Student: The binder covers a loop and neighbouring helices on YwlF, a putative sugar phosphate isomerase from Bacillus subtilis.

The target sequence: MKVAIASDHGGVHIRNEIKELMDELQIEYIDMGCDCGSGSVDYPDYAFPVAEKVVSGEVDRGILICGTGIGMSISANKVKGIRCALAHDTFSAKATREHNDTNILAMGERVIGPGLAREIAKIWLTTEFTGGRHQTRIGKISDYEEKNL

The starting 72-residue minibinder: GEEVLREVERRAEAIIAAMPRLTKEEVYALQDGLHAYFNASGVTSEEGQDRFFAITHRVMDELEAELARRAQ

Folding the sequences together gives this model.
């Protein structure tokens, strides 16, 4: 499994912690920034490139961190083929993988601390999609995208 | 709000003071506790959120410095 990871200036500590987690799990990743020495950046500039790498198949999943995670989630979900989960608890992290086959995880560094963020990411990275009737439901989302986007 | 943020700051200073005796995982658990406390407080003002974020980032910066010292 290969992962693309990015944050804006508000998500740097969690981004760094999740990179350490992926090293421990022996997960290959691309760190797409930000290189936040210059201060403030615009989160869509990081969300869209990560989403495009997922859609193209260059990576299997993406992880996006900002202040709330909400802007990352909204931006990523505009990209056809992306199912981005905003998850701030371990139950949602597992369920969104098992049931929704999410391919991008978004989190907010203002919302949760690094310990919980690490646990959410670990569950999300290591949980498999269940398939079955959940595949049918996701297919309706994909169909809508094909017809309307 | 001000009472909530004073308590957050008090807890953060206690974490920092104890930090040489704490594992990384113990600091993370205490930091997670700060988030749980603040999130249940109902403080939603931009000023309160910015102060909370600055306090929690200071704890993380101090942890990074402590871990660097331990690696020497």
């Amino acid at each position: 499994m290969k992962v693309a990871i990015a944050s804006d200036h508000g998500g740097v500590h969690i981004r760094n912690e999740i990179k350490e987690l992926m090293d421990e799990l022996q997960i290959e990743y691309i760190d797409m920034g930000c290189d936040c020495g210059s201060g403030s950046v615009d989160y869509p500039d990081y969300a869209f490139p990560v989403a495009e790498k997922v859609v193209s198949g260059e990576v299997d999943r993406g992880i996006l961190i900002c202040g709330t995670g909400i802007g990352m989630s909204i931006s990523a979900n505009k990209v056809k083929g992306i199912r981005c989960a905003l998850a701030h608890d371990t139950f949602s992290a597992k369920a969104t993988r098992e049931h929704n086959d999410t391919n991008i995880l978004a989190m907010g560094e203002r919302v949760i601390g690094p310990g919980l963020a690490r646990e959410i990411a670990k569950i999300w990275l290591t949980t498999e999609f269940t398939g079955g009737r959940h595949q049918t439901r996701i297919g309706k989302i994909s169909d809508y995208e094909e017809k309307n986007l | 709000g001000e009472e909530v943020l004073r308590e957050v700051e008090r807890r953060a200073e206690a974490i920092i003071a104890a930090m040489p005796r704490l594992t990384k995982e113990e600091v993370y658990a205490l930091q997670d506790g700060l988030h749980a406390y603040f999130n249940a407080s109902g403080v939603t003002s931009e000023e309160g959120q910015d102060r909370f974020f600055a306090i929690t980032h200071r704890v993380m910066d101090e942890l990074e410095a402590e871990l660097a010292r331990r690696a020497q």

Tutor: Its second and third helices face that surface. All structures and outcomes here are computed, not measured. Each mutant builds on the best design so far, the parent sequence.

Student: Binder His35 lies against target residues Val111 to Gly113, and binder Asp50 forms a salt bridge with target Arg110. Say we introduce His35Gln and Asp50Gln. Gain, loss, or no real change?

Tutor: A predicted loss. Gln35 adds a hydrogen bond to target Arg110's backbone, but Gln50 only grazes that arginine. Losing the charge pair may be the cost.

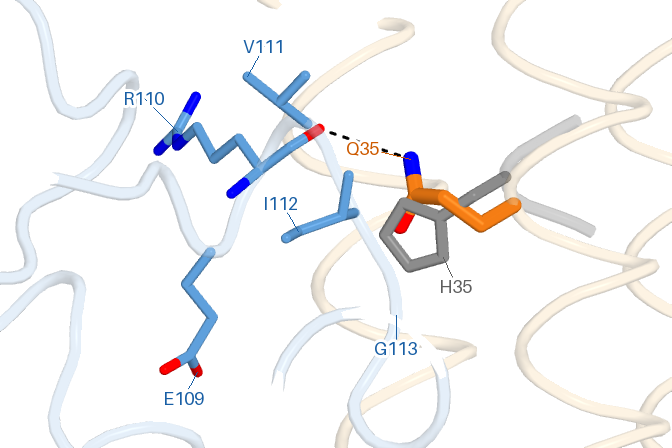
His35Gln (old side chain gray, new orange) beside target Glu109 to Gly113 (blue). The close-ups each come from a single predicted structure, whose polar contacts are dashed; the text goes by what most predictions agree on, which may be fewer bonds.

Student: Binder Lys24 pairs with target Glu17 and Glu20, and binder Asp61 hydrogen-bonds to target His13. What happens with Lys24Tyr and Asp61Tyr?

Tutor: Predicted binding deteriorates, and the binder cannot be placed reliably. Removing the positive charge facing those glutamates plausibly contributes.

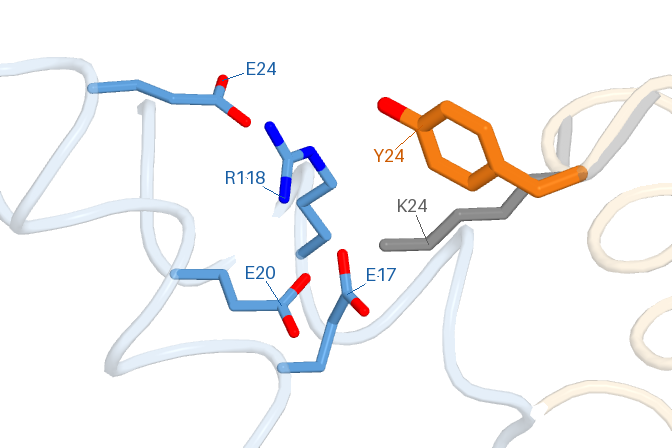
Lys24Tyr with target Glu17, Glu20 and Arg118.

Student: Binder Tyr28 hydrogen-bonds to target Glu17 and rests against it, Pro114 and Gly115. Does Tyr28Asn, with Asp61Ala, impair binding?

Tutor: No, predicted binding improves greatly, making this the parent sequence. Asn28 keeps the hydrogen bond and proline contact, while Ala61 makes no lasting contact. A smaller residue may fit position 28 better, though this pair cannot establish that.

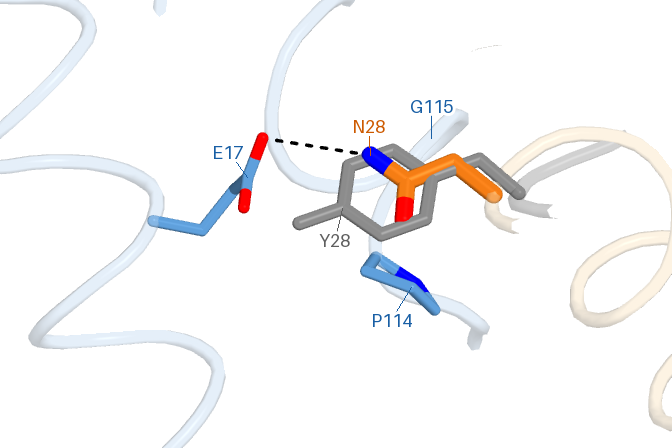
Tyr28Asn with target Glu17, Pro114 and Gly115.

Student: Binder Phe53 touches target Gly10, Glu109 and Arg110. Gain, loss, or no change with Phe53Lys?

Tutor: No real change is predicted. Lys53 still touches target Arg110 despite their like charges, and binder His57 loses its contacts. That leaves the tolerance unexplained.

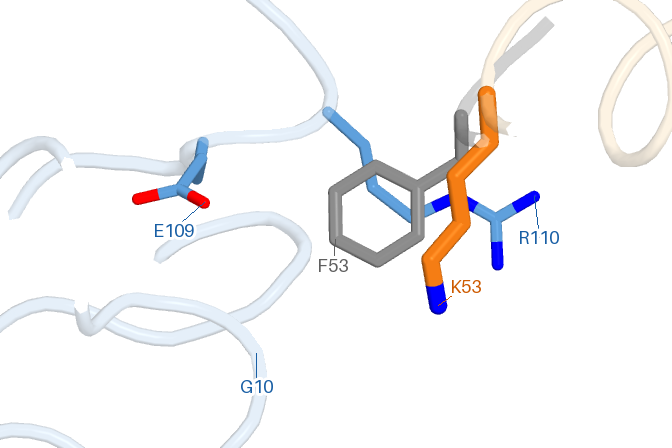
Phe53Lys with target Gly10, Glu109 and Arg110.

Student: Binder Gln31 touches target Pro114, while binder Ile16 lacks a steady target partner. What happens with Ile16Leu and Gln31Ser?

Tutor: Binding is expected to weaken. Ser31 still meets the proline, but binder His35 loses some loop contacts, perhaps outweighing new ones along the third helix.

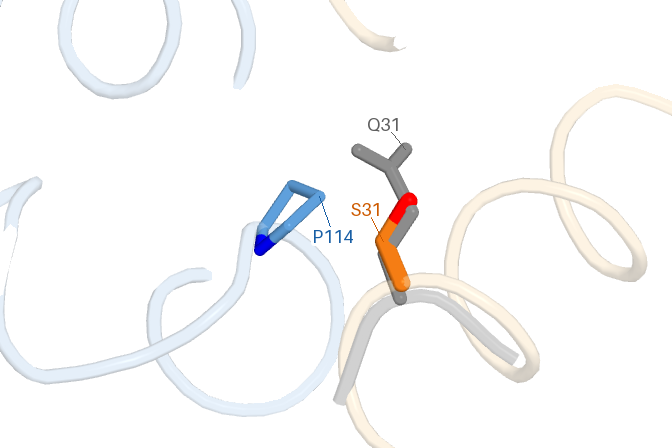
Gln31Ser with target Pro114.

Student: Do Gln31Arg, beside target Pro114, and Phe53Trp, beside target Arg110, impair binding?

Tutor: Yes, severely in the prediction, with no dependable binding arrangement. Either larger side chain might crowd the interface.

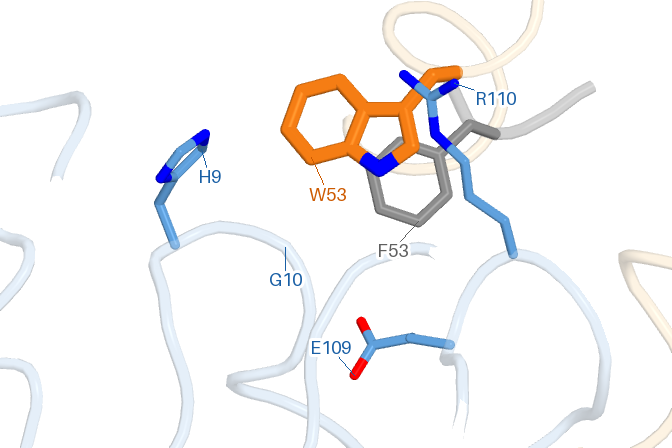
Phe53Trp with target His9, Gly10, Glu109 and Arg110.

Student: Binder Asp32 touches target Gly113 and hydrogen-bonds to the backbone of target Gly115 and Leu116. Say we introduce Asp32Ser. Gain, loss, or neither?

Tutor: A large predicted loss, leaving the binder's placement uncertain. Aspartate probably caps the exposed backbone amides at the start of a target helix, a job that shorter, uncharged serine would do poorly.

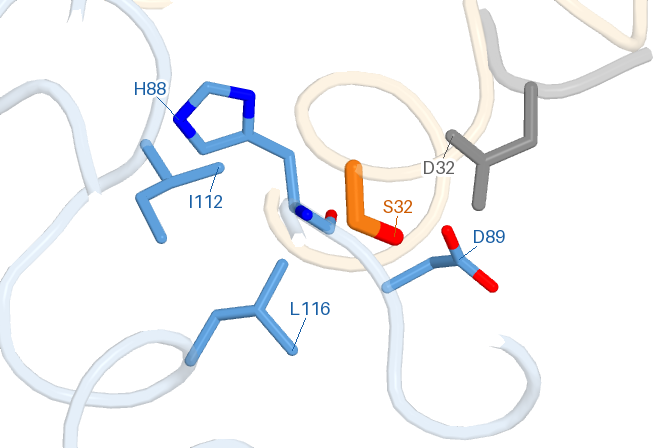
Asp32Ser, with the old binder overlaid on the new pose, and target His88, Asp89, Ile112 and Leu116.

Student: Binder His57 leans on target His13 and hydrogen-bonds to target Glu109. What happens with His57Gln?

Tutor: Predicted binding improves, and the substitution joins the parent sequence. Gln57 hydrogen-bonds to both residues, probably because its flexible amide can donate and accept at angles the ring cannot.

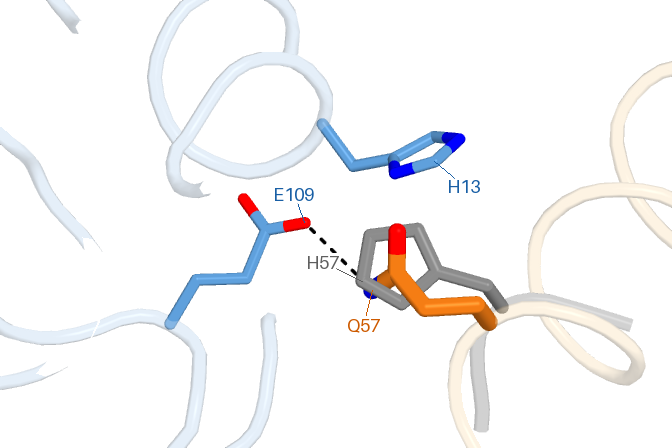
His57Gln with target His13 and Glu109.

Student: Binder Asn28 contacts target Glu17 and Pro114, and binder Asn39 hydrogen-bonds to target Val111's backbone. Do Asn28Tyr and Asn39His impair binding?

Tutor: No, predicted binding stays level, and neither is kept. Tyr28 regains its earlier contacts, while His39 bonds to the backbone of target Arg110 and Val111. Opposing effects could be cancelling.

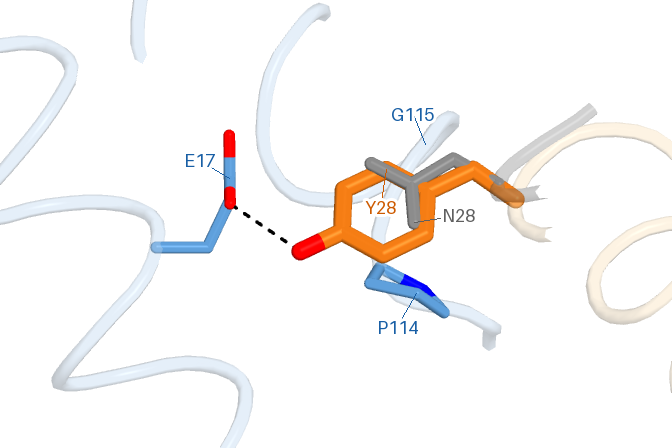
Asn28Tyr with target Glu17, Pro114 and Gly115.

Student: Say we instead pair Asn39His with Ala61Asp, where alanine has no steady contact. Gain, loss, or no change?

Tutor: A predicted gain, and both enter the parent sequence. His39 rests against target Val111 and bonds to target Arg110's backbone, while Asp61 recovers its hydrogen bond to target His13. Either could be responsible.

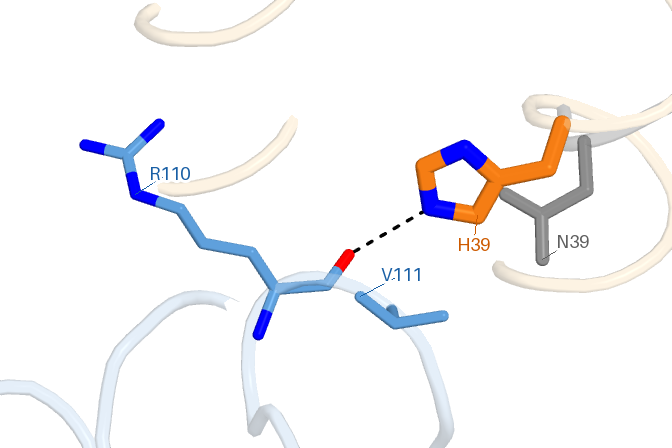
Asn39His with target Arg110 and Val111.

Student: Binder Asn28 now touches only target Pro114. What happens with Asn28Tyr alone?

Tutor: Predicted binding deteriorates, although Tyr28 adds contacts with target Glu17 and Gly115. Binder Asp32 no longer nestles against target Leu116, so the ring may disturb the neighbouring fit.

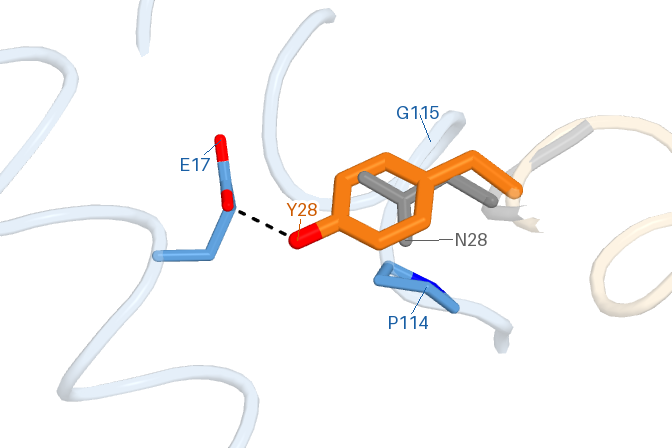
Asn28Tyr with target Glu17, Pro114 and Gly115.

Student: Binder Glu25 makes no regular target contact. Does Glu25Ala together with Asn28Tyr impair binding?

Tutor: Yes, slightly, in the prediction. Ala25 stays clear of the target and Tyr28 makes the same contacts, again suggesting that broader contact here is no advantage.

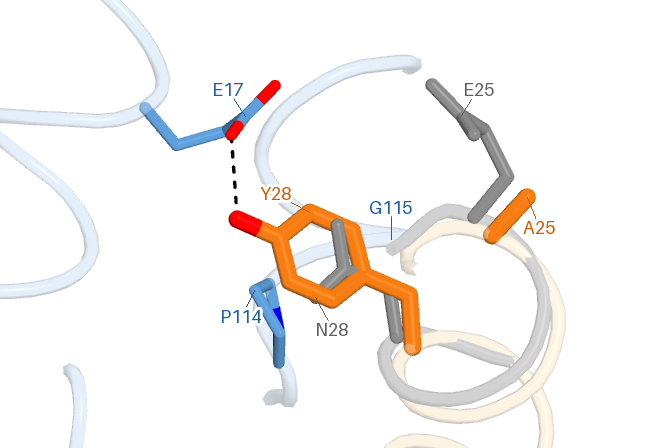
Asn28Tyr and Glu25Ala with target Glu17, Pro114 and Gly115.

Student: Binder His39 meets target Arg110 and Val111, and binder Asp61 bonds to target His13. Gain, loss, or neither with His39Trp and Asp61Asn?

Tutor: No real change is expected. Trp39 touches both loop residues and bonds to their backbone, while Asn61 retains the histidine bond. Each seems to preserve its predecessor's role.

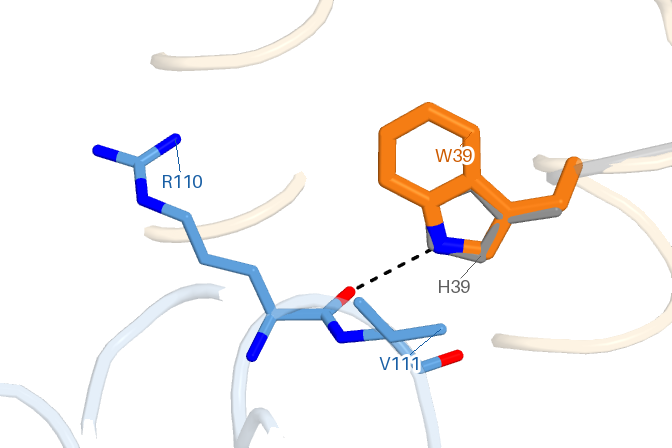
His39Trp with target Arg110 and Val111.

Student: Binder Gln31 touches target Pro114, while binder Gly33 has no steady target partner. What happens with Gln31Arg and Gly33Glu?

Tutor: Predicted binding deteriorates sharply. Arg31 still touches the proline and Glu33 gains no partner, so their contacts explain little. Both mutants carrying Arg31 fare badly, which casts suspicion on it without isolating it.

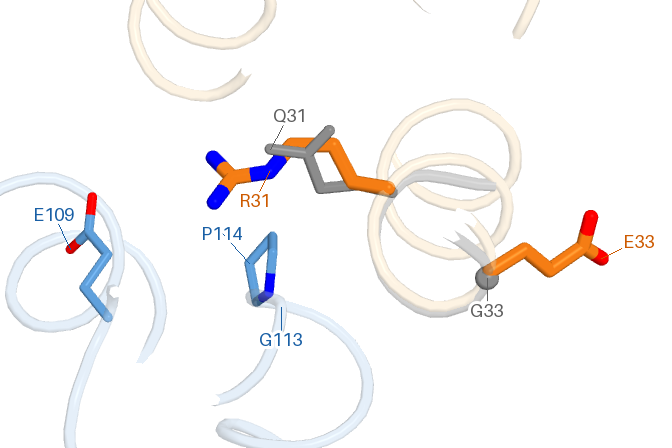
Gln31Arg and Gly33Glu with target Glu109, Gly113 and Pro114.

Student: Does Gln31Leu at that proline contact impair binding, combined with Ala40Gly, where alanine lacks target contacts?

Tutor: No, predicted binding is left intact. Leu31 lies against target Pro114, and Gly40 stays uninvolved. Leucine, close to glutamine in size, may cover the proline equally well.

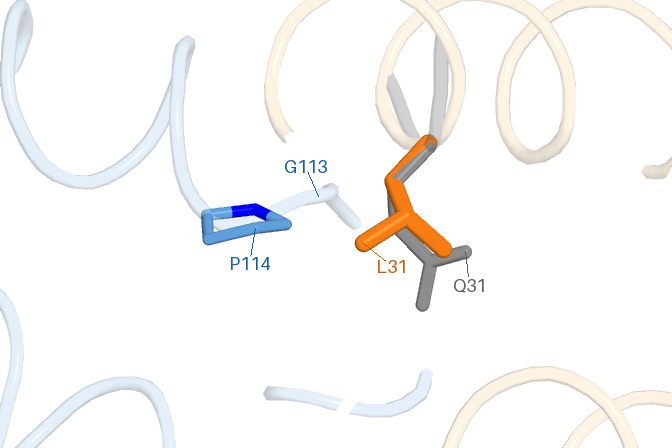
Gln31Leu with target Gly113 and Pro114.

Student: Binder Lys24 bridges target Glu17 and Glu20 near target Arg118, and binder Gln57 bonds to target His13 and Glu109. Say we introduce Lys24Arg and Gln57His. Gain, loss, or no change?

Tutor: A predicted loss. Arg24 pairs only with target Glu17, and His57 gives up the hydrogen bond to target His13. Both losses may matter, and the second agrees with the earlier preference for glutamine.

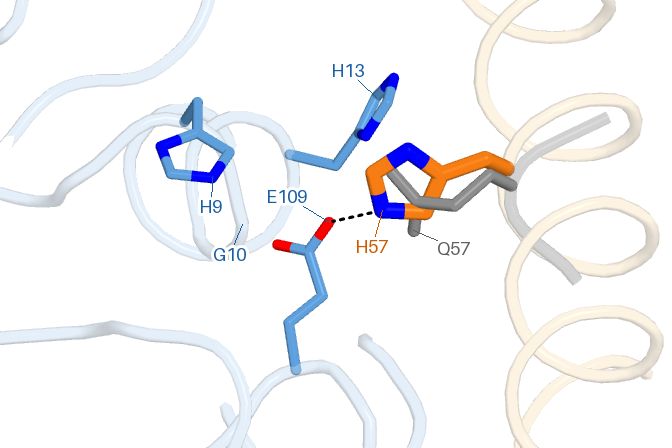
Gln57His with target His9, Gly10, His13 and Glu109.

Student: Binder His35 lies along target Arg110 to Gly113, bonding to Val111's backbone. What happens with His35Leu?

Tutor: Predicted binding stays level, so the parent sequence stands. Leu35 touches target Val111 and Ile112, where nonpolar contact may compensate for the missing hydrogen bond.

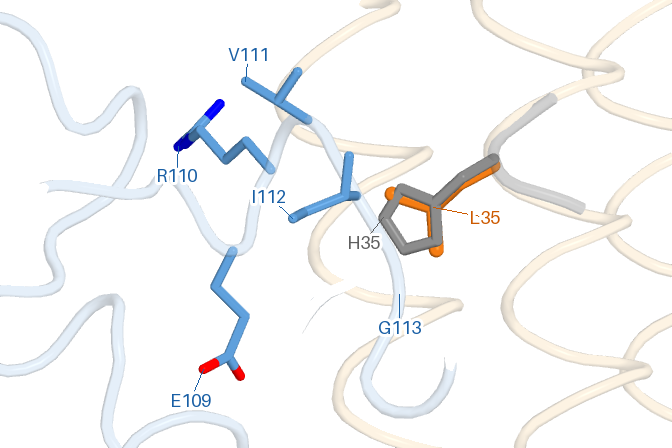
His35Leu with target Glu109 to Gly113.

Student: Which design is best overall?

Tutor: The one carrying Tyr28Asn, Asn39His and His57Gln, with Asp61 restored. It is predicted to bind far better than the starting design, with a confidently modelled interface.

Its sequence: GEEVLREVERRAEAIIAAMPRLTKEEVNALQDGLHAYFHASGVTSEEGQDRFFAITQRVMDELEAELARRAQ

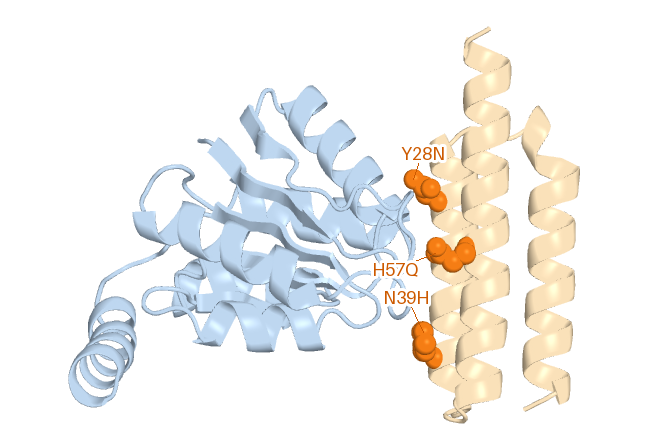
The final complex, with the target pale blue, the binder pale orange and side chains differing from the start as orange spheres.

Student: What does this target want from a binder?

Tutor: On the binder's second helix, the predictions favor aspartate at 32 against the backbone of target Gly115 and Leu116. Beside target Pro114, they favor compact asparagine at 28 and medium-sized glutamine or leucine at 31. Along the loop, histidine or leucine serves at 35, and histidine or tryptophan at 39.

On the third helix, they favor glutamine at 57, linking target His13 and Glu109, and accept aspartate or asparagine at 61. Binder Phe53 and Met60 supply nonpolar contact, although lysine is tolerated at 53 and position 60 is untested. The salt bridges from binder Lys24 and Asp50 look worth keeping, on evidence from paired substitutions only.

The predictions argue against serine at 32, tyrosine at 28 and histidine at 57, and less certainly against arginine or serine at 31 and tryptophan at 53.